Editing a minibinder against a Roseateles PEP-CTERM protein

The target was the PEP-CTERM protein-sorting domain-containing protein from Roseateles.

Target sequence: MFKQAAALLLSGAALLASSLAHADTVWAWSYSGSGVTASGTLTTGGAALVPEDILSISGTRNGQTILGLVPLGEDSNFLYDNKFVNDGAYFSEAGLLFDVGGGDAGHFNVYFFEGQHFDLQVIDGQAIEIPISFSVTAVPEAATYVYMALGLAGLGALSRRRRGVATSA

Starting binder sequence: LPSYVRRIAYLIGLQGEEETGERFLRWVARFDDQEELKAAADEEARRIDDPELRRLYERFFEGLRRMSQ

Predicted structure:
């Protein structure tokens, strides 16, 4: 009887399931325009069927590492709300503001206005607004498959420990 | 007008009551050029008789100043 082994596997599965149950939804994004390319991920607490707060963002813009969101109220040069919705527009007219470092000039506002996505920066009191093509893909169930694979690897390791390598397949 | 200027105007207009926001947006829409808009701001400020509309104008021009210093 493998009650102790089943309890360990169930405990390990519960820890992984608890992590998955508390895991944010991850969205892969990319955009491009004249003189700009950017890509990365952002997270929300749910499926973003309605506008939700962006909890984190990461990636690169023109080779610069995105350090994170600019918190609401920290840059008064921009009107932004840091919200995301998975609806093809993805952002409000206010949009998000992210930081690549280097002070306020390293802040980029991405928004959807009049049917067009834009990338906006202010350098030396000059607005630089670039029309962009913005796309989002929900992160594939690959994260789920990775957790399933870890669970299967755990079962394989437990079986191998008890009967050696002959227990595969 | 650049799309970021029209966007700021849109966001500011939403902060007002519906009729006041529409009056503000109609005024902004009269201008094709940002420098014309800035030049007209002082005269329009003198003509505003509605305190709510004046507040929208003030917030709008403050936003523009931050982006075109």
């Amino acid at each position: 009887m493998f009650k102790q082994a089943a309890a360990l596997l169930l405990s390990g599965a519960a820890l992984l399931a608890s992590s998955l149950a508390h895991a944010d939804t991850v969205w892969a994004w990319s955009y491009s325009g004249s003189g700009v390319t950017a890509s990365g991920t952002l997270t929300t607490g749910g499926a973003a069927l309605v506008p939700e707060d962006i909890l984190s963002i990461s990636g690169t813009r023109n080779g610069q590492t995105i350090l994170g969101l600019v918190p609401l109220g920290e840059d008064s040069n921009f009107l932004y709300d840091n919200k995301f919705v998975n609806d093809g527009a993805y952002f409000s007219e206010a949009g998000l503001l992210f930081d690549v470092g280097g002070g306020d000039a390293g802040h980029f506002n991405v928004y959807f206005f009049e049917g067009q996505h834009f990338d906006l920066q202010v350098i030396d009191g000059q607005a630089i607004e670039i029309p962009i093509s913005f796309s989002v893909t929900a992160v594939p169930e690959a994260a789920t498959y990775v957790y399933m694979a870890l669970g299967l690897a755990g079962l394989g390791a437990l079986s191998r420990r008890r009967r050696g390598v002959a227990t595969s397949a | 007008l650049p799309s970021y200027v029209r966007r700021i105007a849109y966001l500011i207009g939403l902060q007002g009551e519906e009729e006041t926001g529409e009056r503000f947006l109609r005024w902004v829409a009269r201008f094709d050029d940002q420098e014309e808009l800035k030049a007209a701001a002082d005269e329009e400020a003198r003509r505003i008789d509605d305190p709510e509309l004046r507040r929208l104008y003030e917030r709008f021009f403050e936003g523009l100043r931050r982006m075109s210093q």

Every structure and outcome here was a computed prediction, with nothing measured in a laboratory.

Design 1. L11V shortened the binder's Leu11, which lay in helix 1 against the target's Leu79, Glu93 and Ala94. For this variant, predicted affinity fell sharply, and the starting sequence remained the working design. No reliable binding arrangement emerged. Valine may have been too short to reach that patch, and it also suits helices less well.

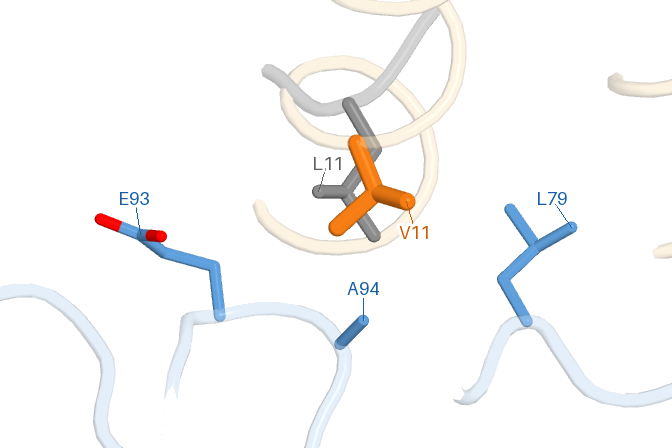
L11V, with the old side chain in gray, the new one in orange, and target Leu79, Glu93 and Ala94 in blue. Here and below, any dashes link polar atoms that lie close in one sampled model; the discussion ignores those that don't recur across predictions.

Design 2. S3M and R6W changed helix 1, where Ser3 touched target Phe118 and hydrogen-bonded to Glu129, while Arg6 lay against target Phe113 and formed a salt bridge with Glu114. Carrying both edits, the modelled complex appeared far less stable than the working design. The binder could not be placed with confidence. Losing the salt bridge may have hurt, but neither edit was tested alone.

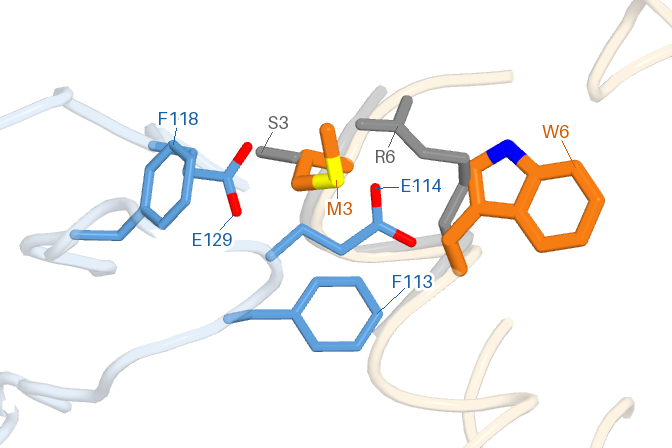
S3M and R6W beside target Phe113, Glu114, Phe118 and Glu129.

Design 3. G63Q gave a side chain to Gly63 in binder helix 4, which had no lasting target contact. Against the working design, predicted binding was stronger, and the edit was kept. Gln63 hydrogen-bonded to the backbone of target Ser76 and Asn77 and rested on Leu79, so its amide probably helped secure that loop. Binder Ile8 also reached target Leu79, while binder Met67 lost target Phe78.

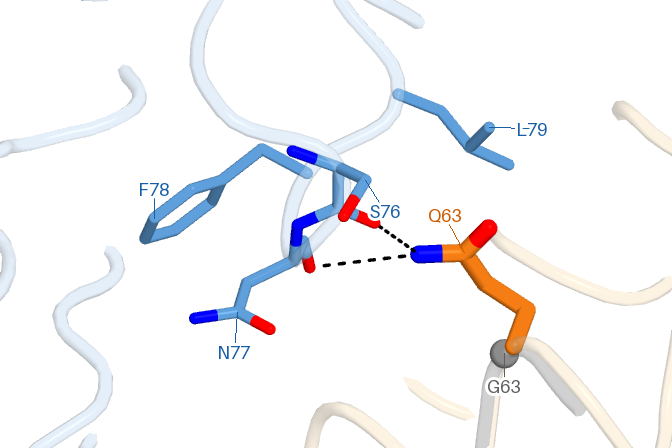
G63Q with target Ser76, Asn77, Phe78 and Leu79.

Design 4. R66H replaced the binder's Arg66 in helix 4, which touched and hydrogen-bonded to target Ser76. The edit seemed to leave predicted affinity intact and was not adopted. His66 leaned on target Asn77 instead, and binder Tyr4 and Ile8 lost contact with target Leu120 and Leu79, respectively. A backbone hydrogen bond gained between binder Ser68 and target Gly125 may have offset the losses.

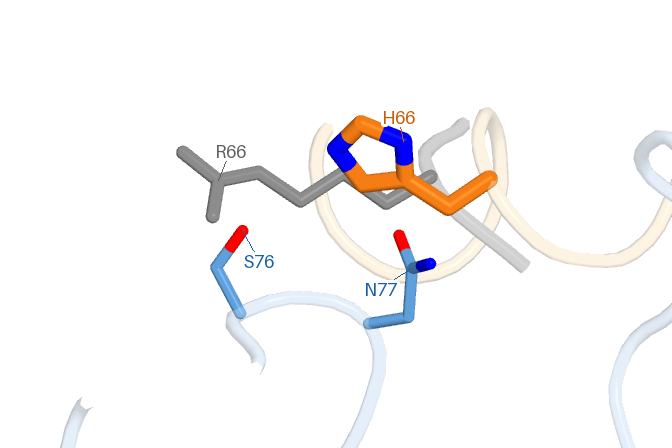
R66H near target Ser76 and Asn77.

Design 5. R6V removed the binder arginine that met target Phe113 and Glu114, and M67D replaced a helix 4 methionine nestled against target Asn77, Leu120 and Val122. For this pair, computed affinity declined steeply, and both edits were dropped. No dependable complex was predicted. The lost salt bridge, a negative charge beside a nonpolar patch, or both could have been responsible.

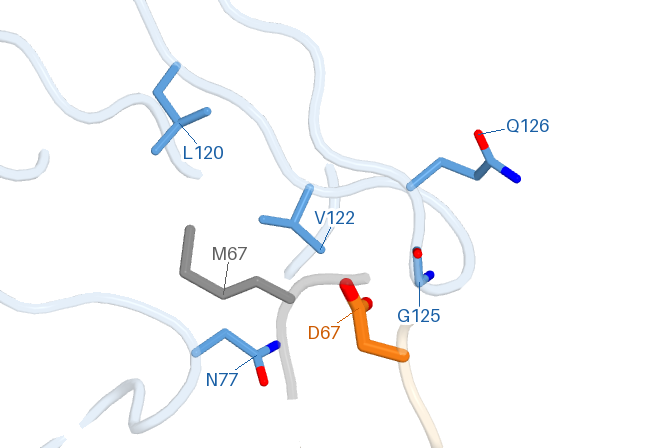
M67D overlaid on the earlier design's pose, with target Asn77, Leu120, Val122, Gly125 and Gln126.

Design 6. Y10H put a smaller ring in place of binder Tyr10, which sat in helix 1 against target Glu93 and Phe113. With histidine, the predicted complex appeared about as stable as the working design, so tyrosine stayed. His10 still touched Glu93 and added a hydrogen bond to it, perhaps compensating for the lost contact with Phe113.

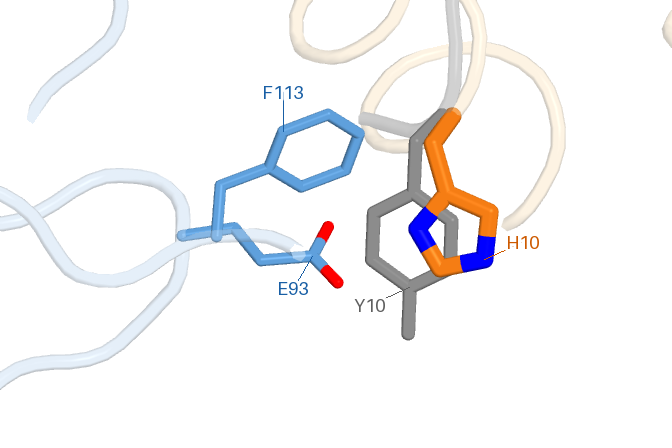
Y10H alongside target Glu93 and Phe113.

Design 7. S3Y enlarged binder Ser3, the neighbor of target Phe118 and Glu129. Compared with the working design, modelled binding was equivalent, and serine was retained. Tyr3 kept the Phe118 contact without the hydrogen bond to Glu129, suggesting that this bond was dispensable and that the site had room for a ring.

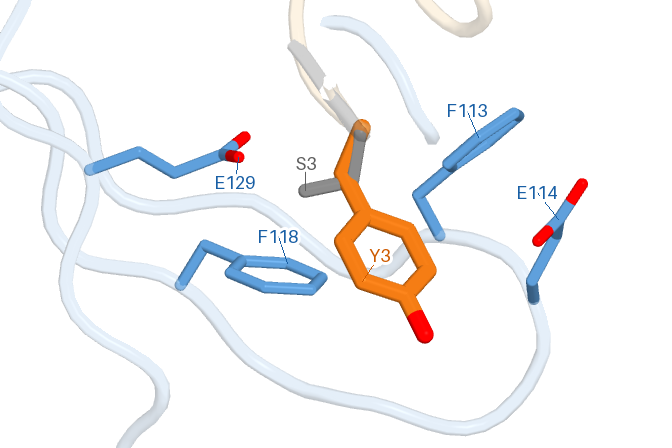
S3Y with target Phe113, Glu114, Phe118 and Glu129.

Design 8. R7K exchanged one positive residue for another in binder helix 1. Arg7 hydrogen-bonded to target Asn109 and the backbone of Leu79 and Glu93, and pressed against Tyr111 and Phe113. The edit seemed to enhance predicted affinity and joined the working design. Lys7 traded the backbone bond to Leu79 for one to target Ala94 and kept the other partners, so its compact charged tip may have fitted better. Elsewhere, binder Ile8 lost target Leu79, and binder Ser3 now bonded to target Glu129 through its backbone.

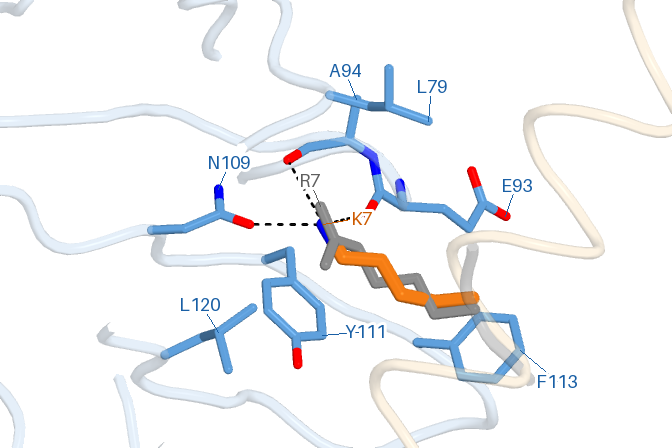
R7K among target Leu79, Glu93, Ala94, Asn109, Tyr111, Phe113 and Leu120.

Design 9. K7Y replaced that binder lysine, which bonded to target Glu93, Ala94 and Asn109 beside Tyr111 and Phe113. For the tyrosine variant, expected affinity dropped greatly, and lysine stayed. The binder's placement became uncertain. A rigid, neutral ring probably could not reach the same polar partners as a flexible, charged chain.

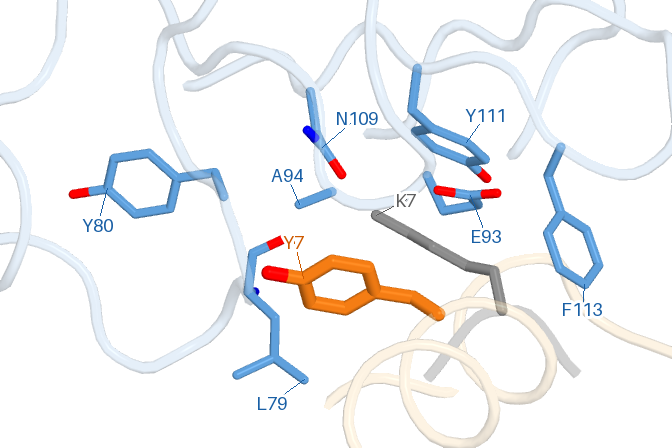
K7Y superimposed on the earlier design's pose, with target residues including Glu93, Ala94, Asn109, Tyr111 and Phe113.

Design 10. S3R and Y4F altered adjacent helix 1 residues whose backbones bonded to target Glu129. Ser3 also touched target Phe118, and Tyr4 lay against target Leu120, Ala127 and Glu129. Carrying these edits, the computed complex appeared less stable than the working design, and neither was kept. Phe4 preserved tyrosine's contacts, while Arg3 kept Phe118, reached target Phe113 and formed a salt bridge with Glu114. Arg3 lacked the Glu129 bond, but the contacts did not clearly explain the decline.

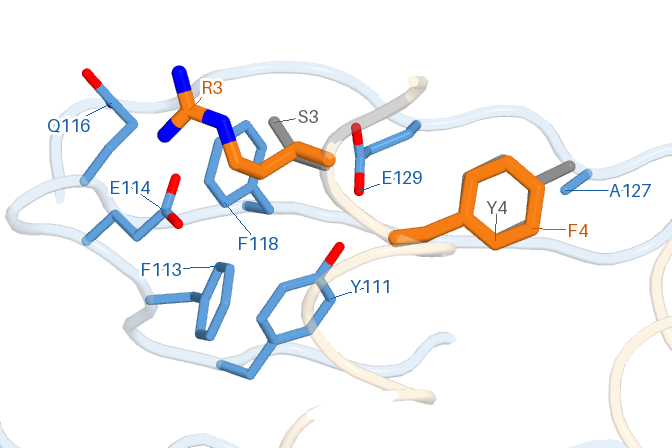
S3R and Y4F with target residues including Phe113, Glu114, Phe118, Ala127 and Glu129.

Design 11. S3F and K7W put aromatic rings at binder Ser3, beside target Phe118 and Glu129, and at binder Lys7, bonded to target Glu93, Ala94 and Asn109. Relative to the working design, predicted binding was much weaker, and the pair was discarded. No trustworthy interface emerged. The earlier tyrosine variants pointed to bulk at position 7 as the likelier cause, although this design could not separate the edits.

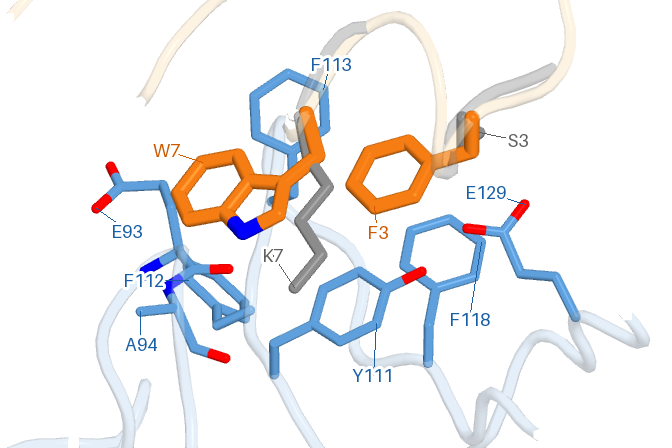
S3F and K7W overlaid on the earlier design's pose, with target residues including Glu93, Tyr111, Phe113, Phe118 and Glu129.

Design 12. S3A removed the hydroxyl from binder Ser3, which touched target Phe118 and bonded through its backbone to Glu129. This seemed to leave modelled affinity unchanged, and the working design stood. Ala3 maintained both interactions, presumably because neither needed the hydroxyl.

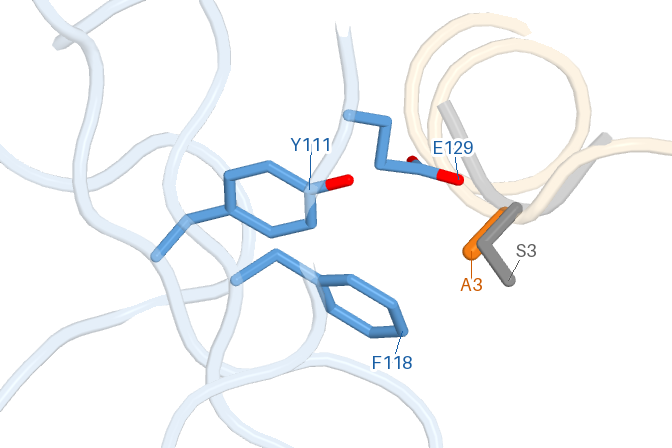
S3A next to target Tyr111, Phe118 and Glu129.

Design 13. E17S changed Glu17, a binder loop residue without a persistent target partner. For this variant, predicted affinity held steady, and the edit was not carried forward. Ser17 made no lasting contact either, so the position probably contributed little to the interface.

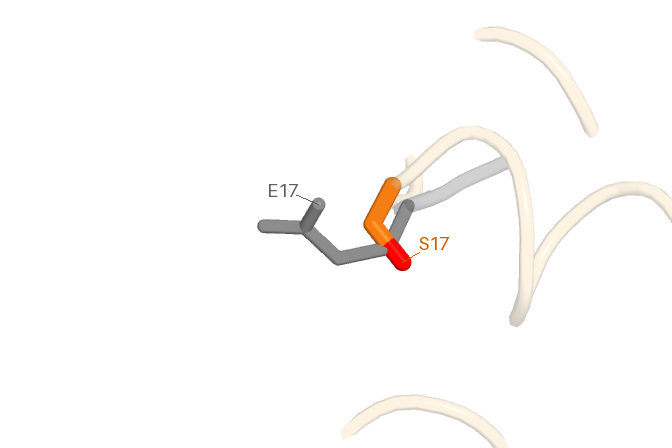
E17S, with no target residue close enough to be drawn.

Design 14. F60L and M67V shrank two residues in binder helix 4. Phe60 had no regular target contact, whereas Met67 touched target Asn77, Leu120 and Val122. With both edits, the modelled complex appeared more stable and became the working design. Leu60 stayed out of the interface, while Val67 kept only Val122 of those partners and gained a backbone hydrogen bond with target Ala127. Binder Arg66 and Gln69 settled against target Asn77 and Gly125, respectively, while binder Ser3 and Gln63 lost their bonds to target Glu129 and Asn77. The helix end may have seated better, though neither edit could be credited alone.

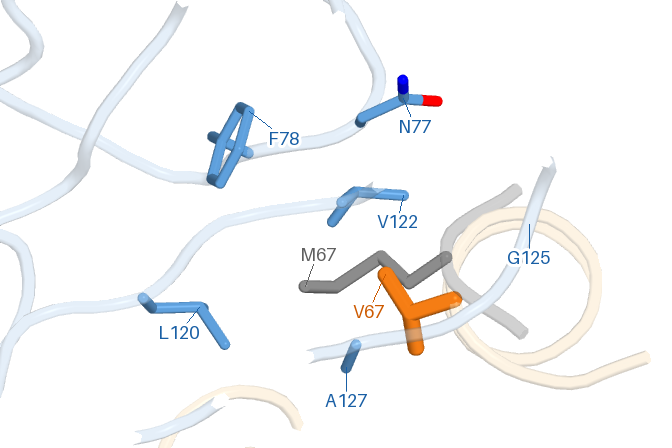
M67V amid target Asn77, Phe78, Leu120, Val122, Gly125 and Ala127.

Design 15. Y4M and I12M placed methionines in binder helix 1, where Tyr4 rested on target Leu120, Ala127 and Glu129, and Ile12 only grazed target Leu79. Versus the working design, computed binding was far weaker, and both edits were set aside. The prediction gave no convincing placement. Losing the ring at position 4 was a plausible cause, but I12M could also have contributed.

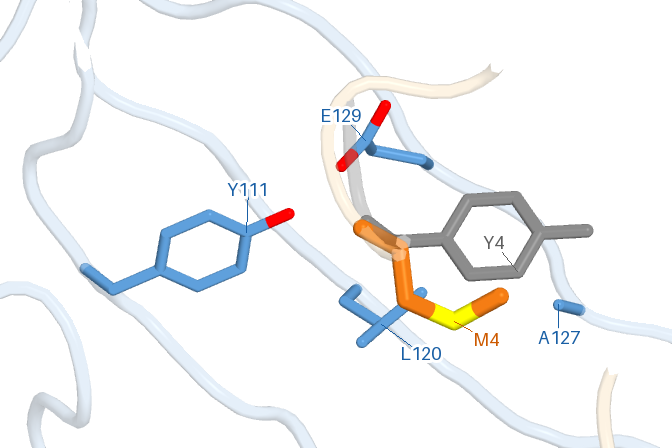
Y4M with target Tyr111, Leu120, Ala127 and Glu129.

Design 16. Y4K changed only binder Tyr4, with its contacts to target Leu120 and Ala127 and its backbone bond to Glu129. The edit seemed to diminish predicted affinity severely, so tyrosine remained. New contacts could not be assigned reliably. Lysine probably lacked the broad surface needed to cover this partly nonpolar patch, even with a negative glutamate nearby.

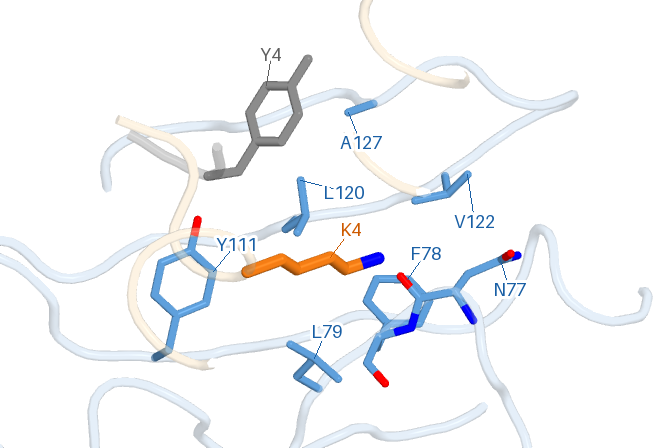
Y4K laid over the earlier design's pose, with target residues including Tyr111, Leu120, Val122 and Ala127.

Design 17. K7Q substituted a neutral amide for binder Lys7, which bonded to target Asn109 and the backbone of Glu93 and Ala94. For this variant, expected affinity declined, and lysine was kept. Gln7 retained the Glu93 bond and still touched target Tyr111 and Phe113, but lost the bonds to Ala94 and Asn109. The site seemed to prefer a longer, positively charged donor.

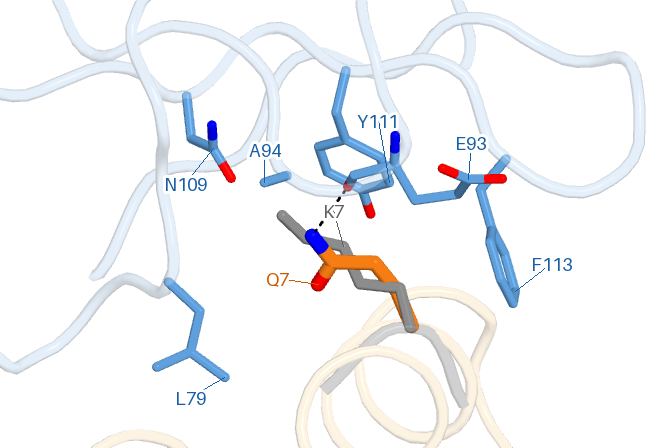
K7Q among target Leu79, Glu93, Ala94, Asn109, Tyr111 and Phe113.

The best overall was design 14, which carried R7K, F60L, G63Q and M67V. It was predicted to bind far better than the starting binder, with a confidently modelled interface.

Final binder sequence: LPSYVRKIAYLIGLQGEEETGERFLRWVARFDDQEELKAAADEEARRIDDPELRRLYERLFEQLRRVSQ

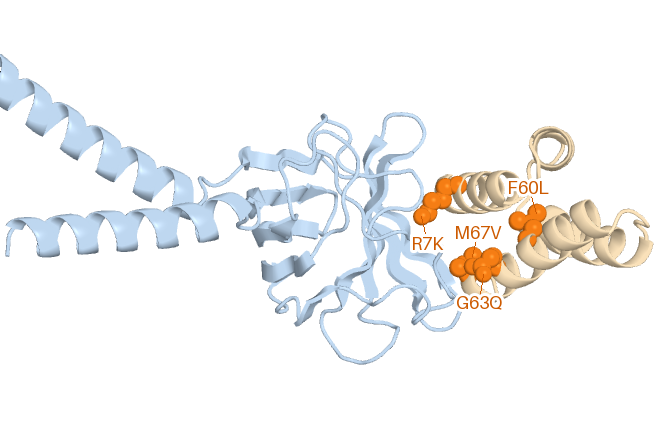
The whole final complex, with the target in pale blue, the binder in pale orange and the side chains that differ from the start as orange spheres.

The predictions favored a binder that engaged this target through helices 1 and 4. In helix 1, lysine did best at position 7, reaching target Asn109 and the backbone of Glu93 and Ala94. Binder Tyr4 supplied an aromatic face for target Leu120 and Ala127, and binder Leu11 supplied nonpolar reach toward target Leu79 and Ala94. Binder Arg6 paired with target Glu114, though its importance was never isolated. In helix 4, the predictions favored glutamine at 63 for bonding to the target's backbone, and a small nonpolar valine at 67 together with leucine at 60. Binder positions 3, 10, 17 and 66 tolerated the single edits tried without gaining from them.

The predictions argued against tyrosine or glutamine at binder position 7, lysine at 4 and valine at 11. Paired edits cast less certain doubt on tryptophan at 7, methionine at 4, aspartate at 67, the loss of Arg6, and S3R with Y4F.